Interviewer: The target is a heme iron utilization protein from Opitutae, with this sequence: MSTPESPLSSQDIARIIGHMNEDHADSVLAYAQHFGRLPEASAAQIVKLDADSLTMNAQIGNDSKTIKVPFGHSLESAHDAHMTMVQMSKAAKRALADKA

The starting antibody Fv, numbered sequentially along each chain, is: VH: EVQLVESGGGVVQPGGSLRLSCAASGFSFSVIDFHWVRQAPGKGLEWVSVIRYFGDKTYYADSVKGRFSISRDDSKNSLYLQMNSLRTEDTALYYCAKGPDPFSPDDDDDDTGLRVWGQGTTVTVSS VL: QSVLTQPPSASGTPGQRVTISCSGSSSIFGSYGVNWYQQLPGTAPKLLIYSNNKRPSGVPDRFSGSKSGTSASLAISGLQSEDEADYYCAAGVDDDSIVFGGGTKLTVL

The two are predicted to dock like this:
């Protein structure tokens, strides 16, 4: 049985990381603050993305901390990646707004 | 500001070739799917082609398949349409158009809305 | 020939509510939301409605969309003279392409 075209290529990963860091920096910071449990973080960037997790560097004062956030499933397509990361953005922003 | 600017249109004879360009600015190019849509004089909109960011996959309307080739160059924020074996029925105003940002928290998973359109570039195929 | 069917014309007077229909097959309307585009004379199309009923920022709430089964509808309430334009419905097909309706010319009397 053939699988659908699902593996993220290195080019696809690079495009997603660049876009999230450039156009969705607010979401990336929210991921670090909420899923990374670093509410004091002032900035974050995604540095690695694979089918199971994303990895970020977060800034806390003069320090940098590396955080790995699992997706809870293995990403199988572009559509799955889009939906998963959008849901994470919504969940993180909602959770942070509730604590304020 | 978000902009798409088409160029490369002109007048050609049947069987000729043209290469259209679309320059993008004001947004992150890398995860956006881009489309060409055309409009013959006095007629409605006709979808021509898409290039998806995922895998650089390309798709074409049956009316242009085998004759047109869409491509992108992320380093130049540019989209291209190579048009070969042109026919009089290819005469139209050609628009490039930007698909949705698939990572926007405001968008739904069924969103195919073409958010931003260029002004168009005119292609005339006549003897 | 368009696989999405729209009436070729519609009309109304200022202040009225008008609707423009868009009919398609279940295969066309099953996978993606219906979009609507407004094209003012001599201009590029502008996205008016996406995902059946959502408005981009800047589109007035007197424009609304709906979809039921194989039919979609654009409603314009409080009709204004600047609403005189061509209106196109569109939908994604087979994950790969977009199909447009034939367009409806709206005249404001």
């Amino acid at each position: 049985m053939s699988t659908p075209e699902s593996p993220l290529s290195s080019q696809d990963i690079a495009r997603i990381i660049g876009h999230m860091n450039e156009d969705h920096a607010d979401s990336v910071l929210a991921y670090a603050q909420h899923f990374g449990r670093l509410p004091e973080a002032s900035a974050a960037q995604i540095v690695k993305l694979d089918a199971d997790s994303l990895t970020m560097n977060a800034q806390i004062g003069n320090d940098s901390k590396t955080i790995k956030v699992p997706f809870g499933h293995s990403l199988e397509s572009a559509h799955d990646a889009h939906m998963t990361m959008v849901q994470m953005s919504k969940a993180a922003k909602r959770a942070l707004a509730d604590k304020a | 500001e978000v902009q798409l600017v088409e160029s490369g249109g002109g007048v050609v004879q049947p069987g000729g070739s043209l290469r259209l360009s679309c320059a993008a600015s004001g947004f992150s190019f890398s995860v956006i799917d881009f489309h060409w849509v055309r409009q013959a004089p006095g007629k409605g909109l006709e979808w021509v082609s898409v290039i998806r960011y995922f895998g650089d996959k390309t798709y074409y309307a049956d009316s242009v398949k085998g004759r047109f080739s869409i491509s992108r160059d992320d380093s130049k924020n540019s989209l291209y349409l190579q048009m070969n074996s042109l026919r009089t029925e290819d005469t139209a105003l050609y628009y490039c158009a930007k698909g949705p940002d698939p990572f926007s928290p405001d968008d739904d998973d069924d969103d195919t809305g073409l958010r931003v359109w260029g002004q168009g570039t005119t292609v005339t195929v006549s003897s | 020939q368009s696989v999405l069917t729209q009436p070729p014309s519609a009309s109304g007077t200022p202040g009225q509510r008008v609707t423009i229909s868009c009919s398609g097959s279940s295969s066309i309307f099953g996978s993606y939301g219906v979009n609507w585009y407004q094209q003012l004379p001599g201009t590029a199309p502008k996205l008016l409605i996406y995902s059946n009923n959502k408005r981009p920022s800047g589109v007035p709430d007197r424009f609304s969309g709906s979809k039921s089964g194989t039919s979609a509808s654009l409603a314009i309430s409080g009709l204004q003279s600047e609403d005189e334009a061509d209106y196109y419905c569109a939908a994604g097909v087979d994950d790969d392409s977009i199909v447009f309706g034939g367009g409806t010319k709206l005249t404001v009397l």

Designer: Every structure and outcome here comes from computational prediction, with nothing measured in a lab.

Interviewer: What does the heavy-chain substitution H:Y53T do in CDR-H2?

Designer: Predicted binding is greatly reduced. H:Tyr53 lies against target Arg15 and His82 and hydrogen-bonds to the histidine. Threonine keeps the Arg15 contacts but loses His82, probably because it is too short. The starting design remains the parent sequence.

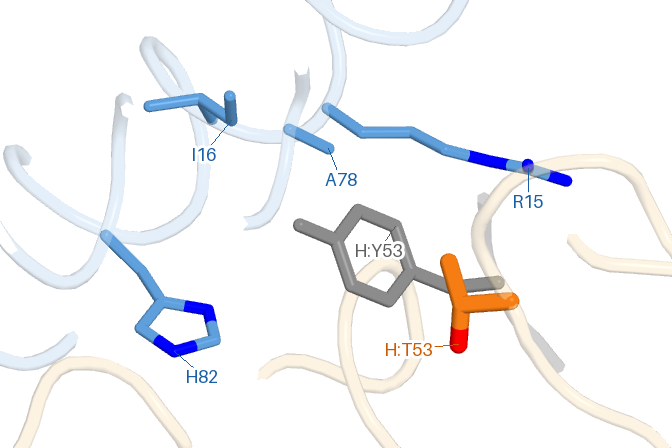
H:Y53T, with the old side chain gray, the new one orange, and target Arg15, Ile16, Ala78 and His82 blue. Dashes in these pictures mark polar contacts in a single prediction; a bond that most other predictions lack is treated as absent in the text.

Interviewer: And H:P105D, in CDR-H3?

Designer: The calculation strongly disfavors it. The proline only grazes the target, around Val86 and Lys90, yet the candidate has no reliable bound arrangement. Proline's rigid ring may help shape the loop.

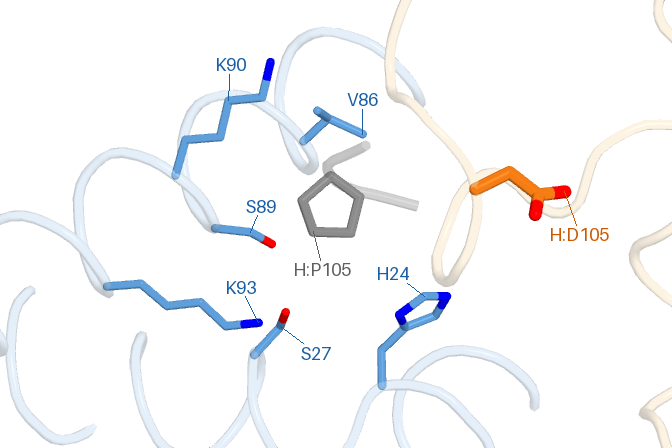
H:P105D overlaid on the parent's pose, near target His24, Val86 and Lys90.

Interviewer: What about H:Y53I?

Designer: Predicted binding is much weaker, and the antibody cannot be placed with confidence. Isoleucine lacks tyrosine's ring and hydroxyl, so hydrophobicity alone seems insufficient beside target His82.

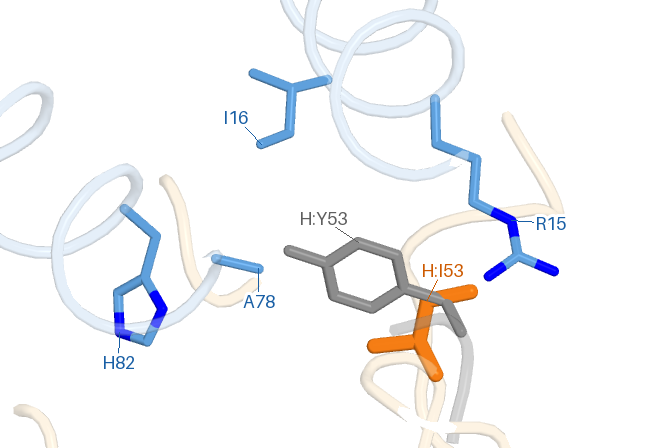
H:Y53I beside target Arg15, Ile16 and His82.

Interviewer: How does H:F27Y + H:F103W fare, in CDR-H1 and CDR-H3?

Designer: It is computed to be very unfavorable. H:Phe103 sits among target Ile16, His19, Met20, His82 and Met85. Tryptophan adds His24 and Ala81, while H:Tyr27 reaches target His19. But the antibody shifts, and H:Ser30 and H:Val31 lose contacts with target Arg15. The larger ring may crowd the site, though neither substitution is isolated.

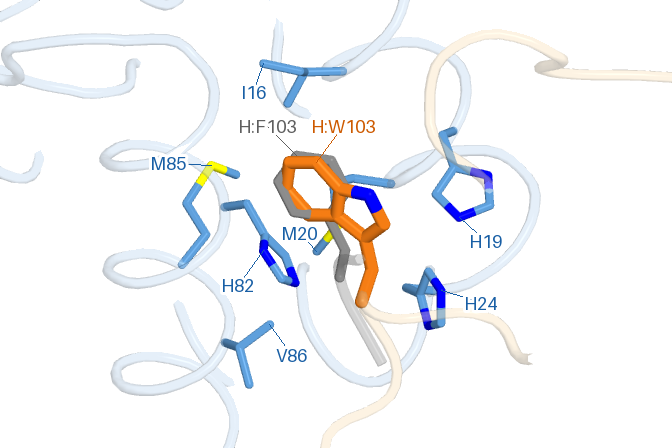
H:F103W among target Ile16, Met20, His24, His82 and Met85.

Interviewer: What happens with H:V31A + H:F54L, in CDR-H1 and CDR-H2?

Designer: Predicted binding is improved, and this becomes the parent sequence. H:Ala31 keeps target His19 but gives up Arg15 and Ile16, while H:Leu54 keeps target Asp12 and Ala78 but leaves Leu8. H:Ser28 gains hydrogen bonds to target His19 and Glu22. Smaller side chains may let the loops settle better, but the credit belongs to the pair.

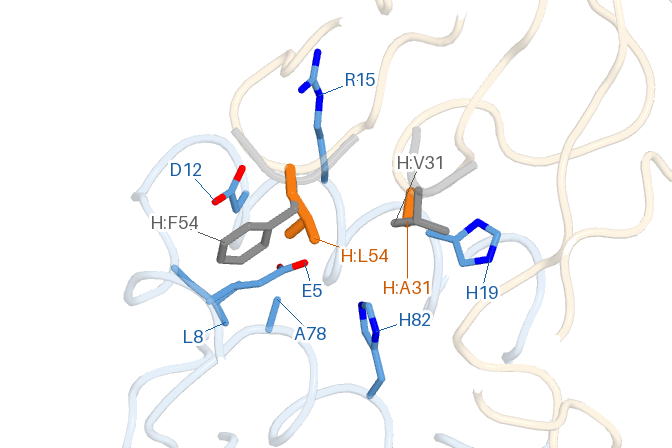
H:V31A + H:F54L with target Leu8, Asp12, Arg15, His19 and Ala78.

Interviewer: And H:L54I?

Designer: Predicted binding is stronger, so isoleucine is carried forward. It touches target Asp12 and Ala78 just as leucine does, while H:Asp109 gains packing against target His79. The local contacts don't explain the gain, although branching nearer the backbone might fit better.

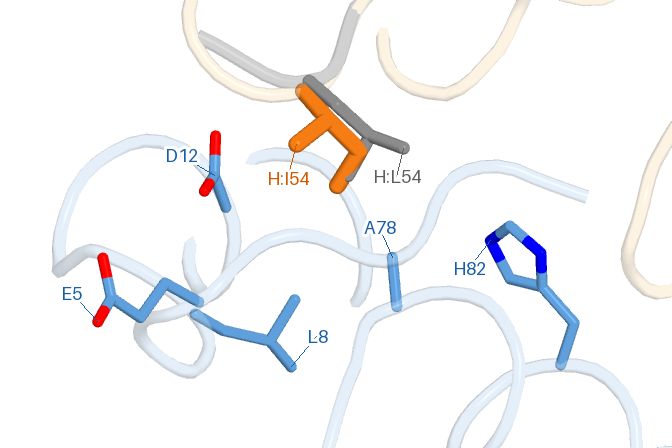
H:L54I near target Asp12 and Ala78.

Interviewer: What about H:I32A + H:F103L, in CDR-H1 and CDR-H3?

Designer: That pair sharply reduces predicted binding. Alanine loses the contact H:Ile32 makes with target His19, and H:Ser28 loses its hydrogen bonds to that histidine. H:Leu103 still meets target Ile16, Met20, His82 and Met85, but trades His24 for His19. Either reduction in size could be responsible.

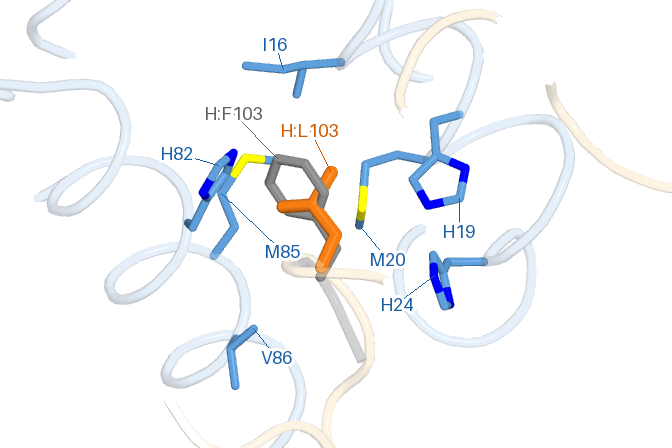
H:F103L among target Ile16, His19, Met20, His82 and Met85.

Interviewer: How does H:Y53M + H:I54T turn out?

Designer: It is heavily disfavored by the calculation. H:Met53 holds target Arg15 but loses Ile16 and His82, and H:Thr54 keeps target Ala78 but loses Asp12. The missing His82 contact echoes H:Y53T, although the more polar residue at H:54 may also contribute.

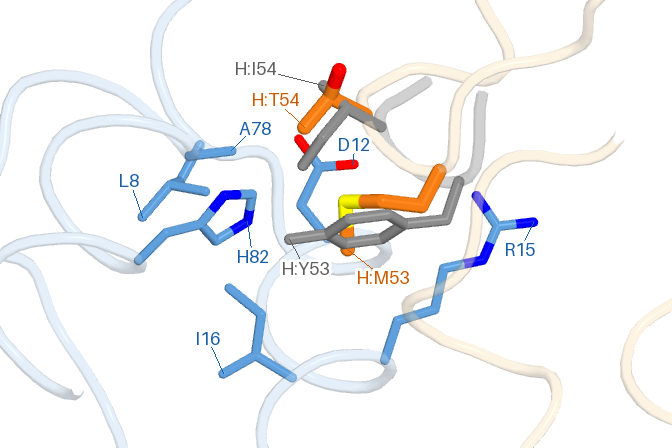
H:Y53M + H:I54T with target Asp12, Arg15, Ala78 and His82.

Interviewer: What does H:D101K do in CDR-H3?

Designer: Predicted binding is far weaker. H:Asp101 sits near target Asp23, so reversing its charge might look attractive. However, it also hydrogen-bonds to target His19 and His24, and lysine yields no dependable complex. Those histidines may need a short hydrogen-bond acceptor.

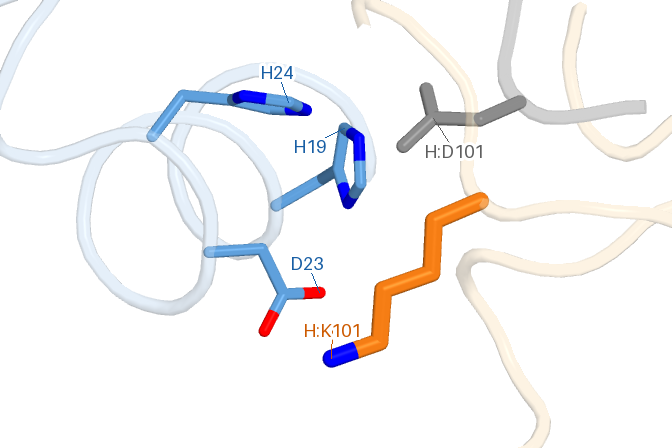
H:D101K beside target His19, Asp23 and His24.

Interviewer: And H:S28T + H:Y53W?

Designer: Predicted binding is greatly reduced. Of serine's contacts with target His19, Glu22 and Asp23, H:Thr28 is left with only Glu22, through a backbone hydrogen bond. H:Trp53 gains target Asp12 and Ala78 but loses His82. Both sites are disturbed, so their effects can't be separated.

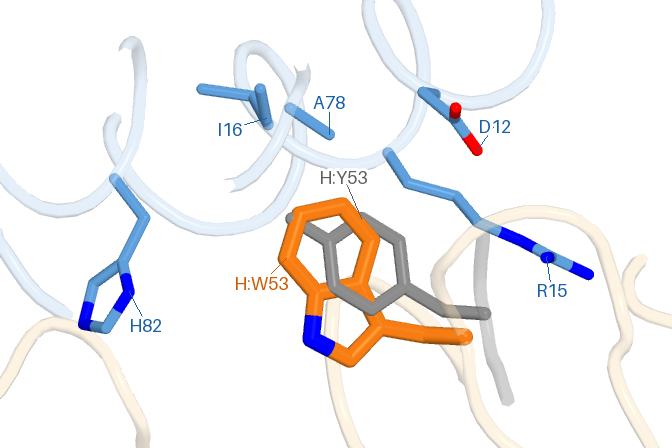
H:Y53W with target Asp12, Arg15, Ala78 and His82.

Interviewer: What about H:S104K, in CDR-H3?

Designer: It is computed to be unfavorable, though less severely. Serine and lysine both merely brush target His24 and Val86, so the contacts offer no explanation.

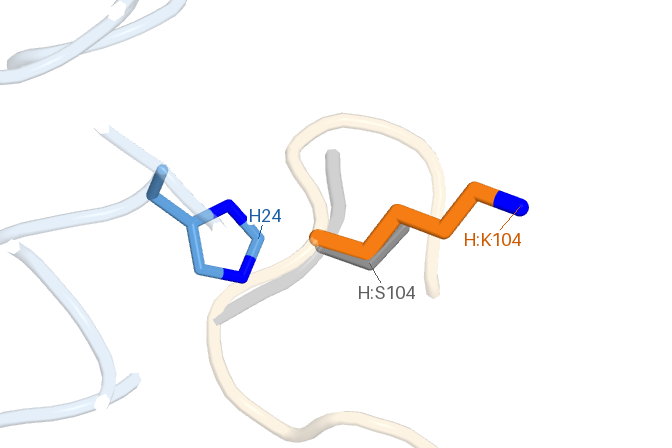
H:S104K near target His24.

Interviewer: How does H:F103N fare?

Designer: The calculation strongly disfavors it, and no trustworthy placement emerges. A small polar amide probably cannot replace the phenyl ring against the nonpolar side chains of target Ile16, Met20 and Met85.

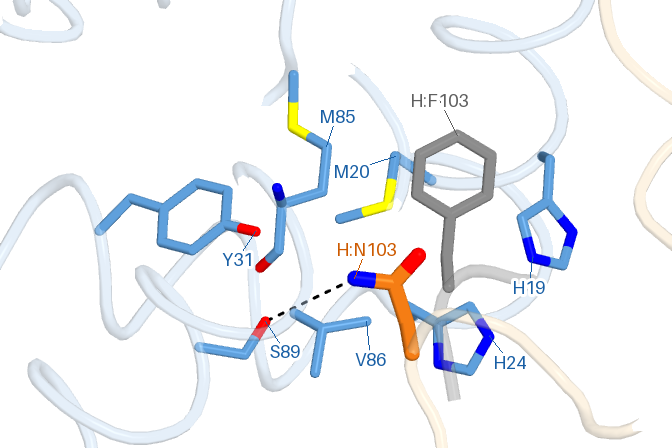
H:F103N among target Met20, His24 and Met85.

Interviewer: What happens with H:F27L + H:A31V, both in CDR-H1?

Designer: Predicted binding is much weaker. H:Val31 regains target Arg15, but H:Ser28 loses its hold on target His19. H:Phe27 only skims target Asp23, and leucine makes no lasting contact. The phenylalanine may support the loop, or valine may displace it.

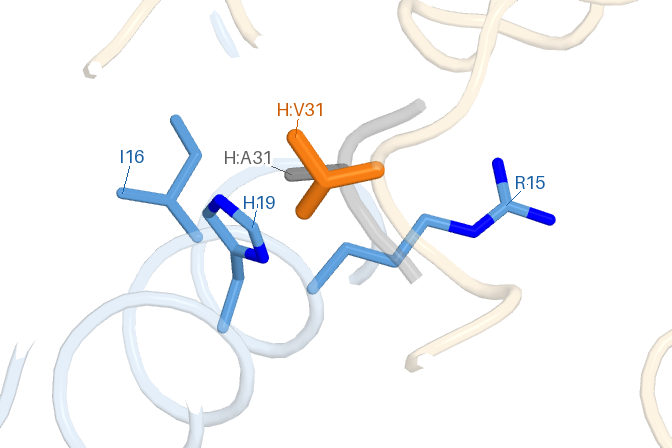
H:A31V beside target Arg15, Ile16 and His19.

Interviewer: And L:D94R, in the light chain's CDR-L3?

Designer: Predicted binding is essentially unchanged, so the parent sequence stays. Neither residue steadily touches the target. H:Pro105 loses a backbone hydrogen bond to target Lys90, at no evident cost.

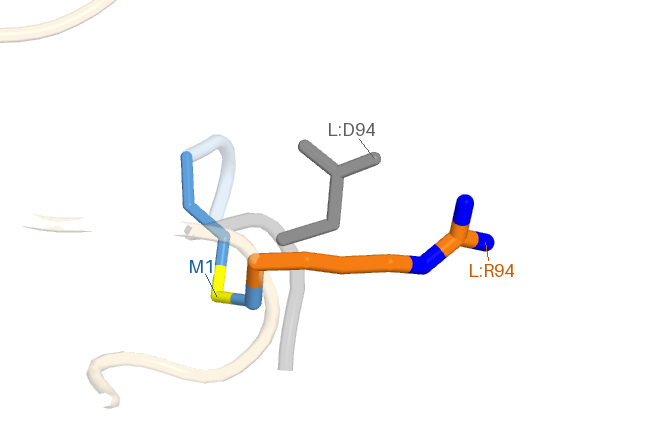
L:D94R with target Met1.

Interviewer: What about H:D101N + H:D109S, both in CDR-H3?

Designer: This candidate is computed to be highly unfavorable and has no reliable bound arrangement. In the parent sequence, H:Asp101 hydrogen-bonds to target His19 and His24, and H:Asp109 to target His79. Neutral replacements may be poorer partners for histidine, but either substitution could dominate.

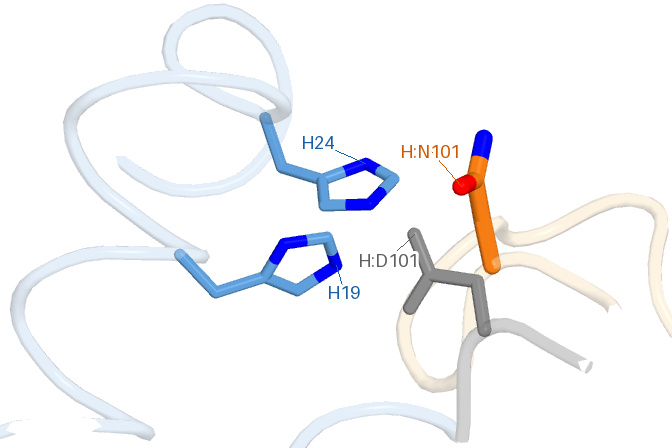
H:D101N beside target His19 and His24.

Interviewer: What does L:D94N do?

Designer: It leaves predicted binding about the same and is not kept. Asparagine, like aspartate, makes no persistent target contact there.

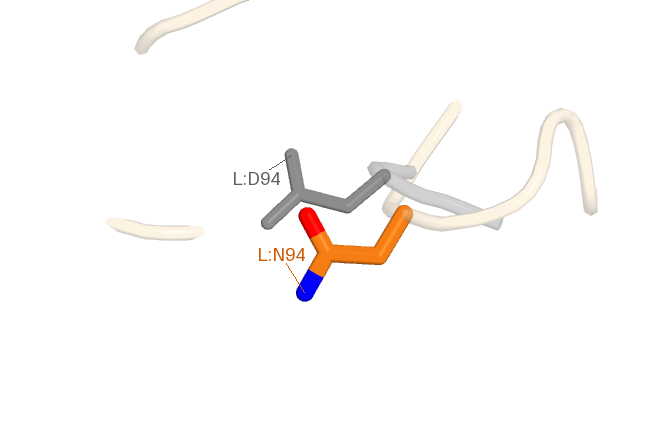
L:D94N, with no target residue close enough to draw.

Interviewer: Which design comes out best overall?

Designer: The one carrying H:V31A + H:F54I, with far stronger predicted binding than the start and a confidently modelled interface: VH: EVQLVESGGGVVQPGGSLRLSCAASGFSFSAIDFHWVRQAPGKGLEWVSVIRYIGDKTYYADSVKGRFSISRDDSKNSLYLQMNSLRTEDTALYYCAKGPDPFSPDDDDDDTGLRVWGQGTTVTVSS VL: QSVLTQPPSASGTPGQRVTISCSGSSSIFGSYGVNWYQQLPGTAPKLLIYSNNKRPSGVPDRFSGSKSGTSASLAISGLQSEDEADYYCAAGVDDDSIVFGGGTKLTVL

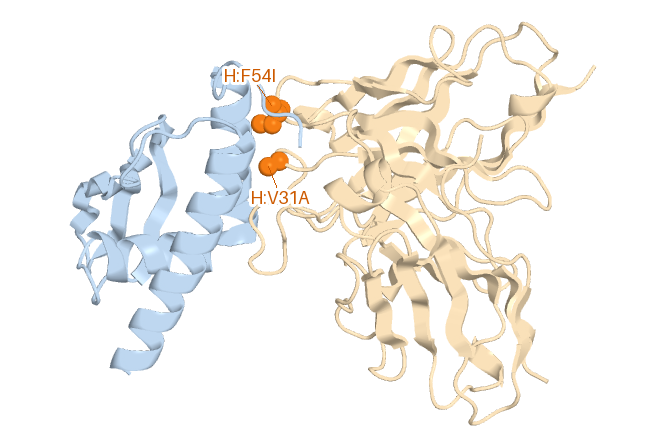
The final complex, with the target pale blue, the binder pale orange and the side chains that differ from the start as orange spheres.

Interviewer: So what does this target want from a binder?

Designer: The predictions favor heavy-chain loops fitted to its histidine-rich helices. They favor tyrosine at H:53, reaching target Arg15 and hydrogen-bonding to His82, and phenylalanine at H:103, against target Ile16, Met20 and Met85. Aspartate suits H:101, between target His19 and His24, and proline suits H:105, perhaps for loop shape. At H:54, isoleucine is preferred to leucine beside target Asp12 and Ala78.

With evidence only from paired substitutions, they also favor small H:Ser28 and H:Ala31 alongside nonpolar H:Ile32 around target His19, and acidic H:Asp109 at target His79.

The calculation disfavors giving up the tyrosine's contact with target His82, a small polar residue at H:103, aspartate at H:105, and lysine at H:101 or H:104. It is indifferent to the charges tried at L:94.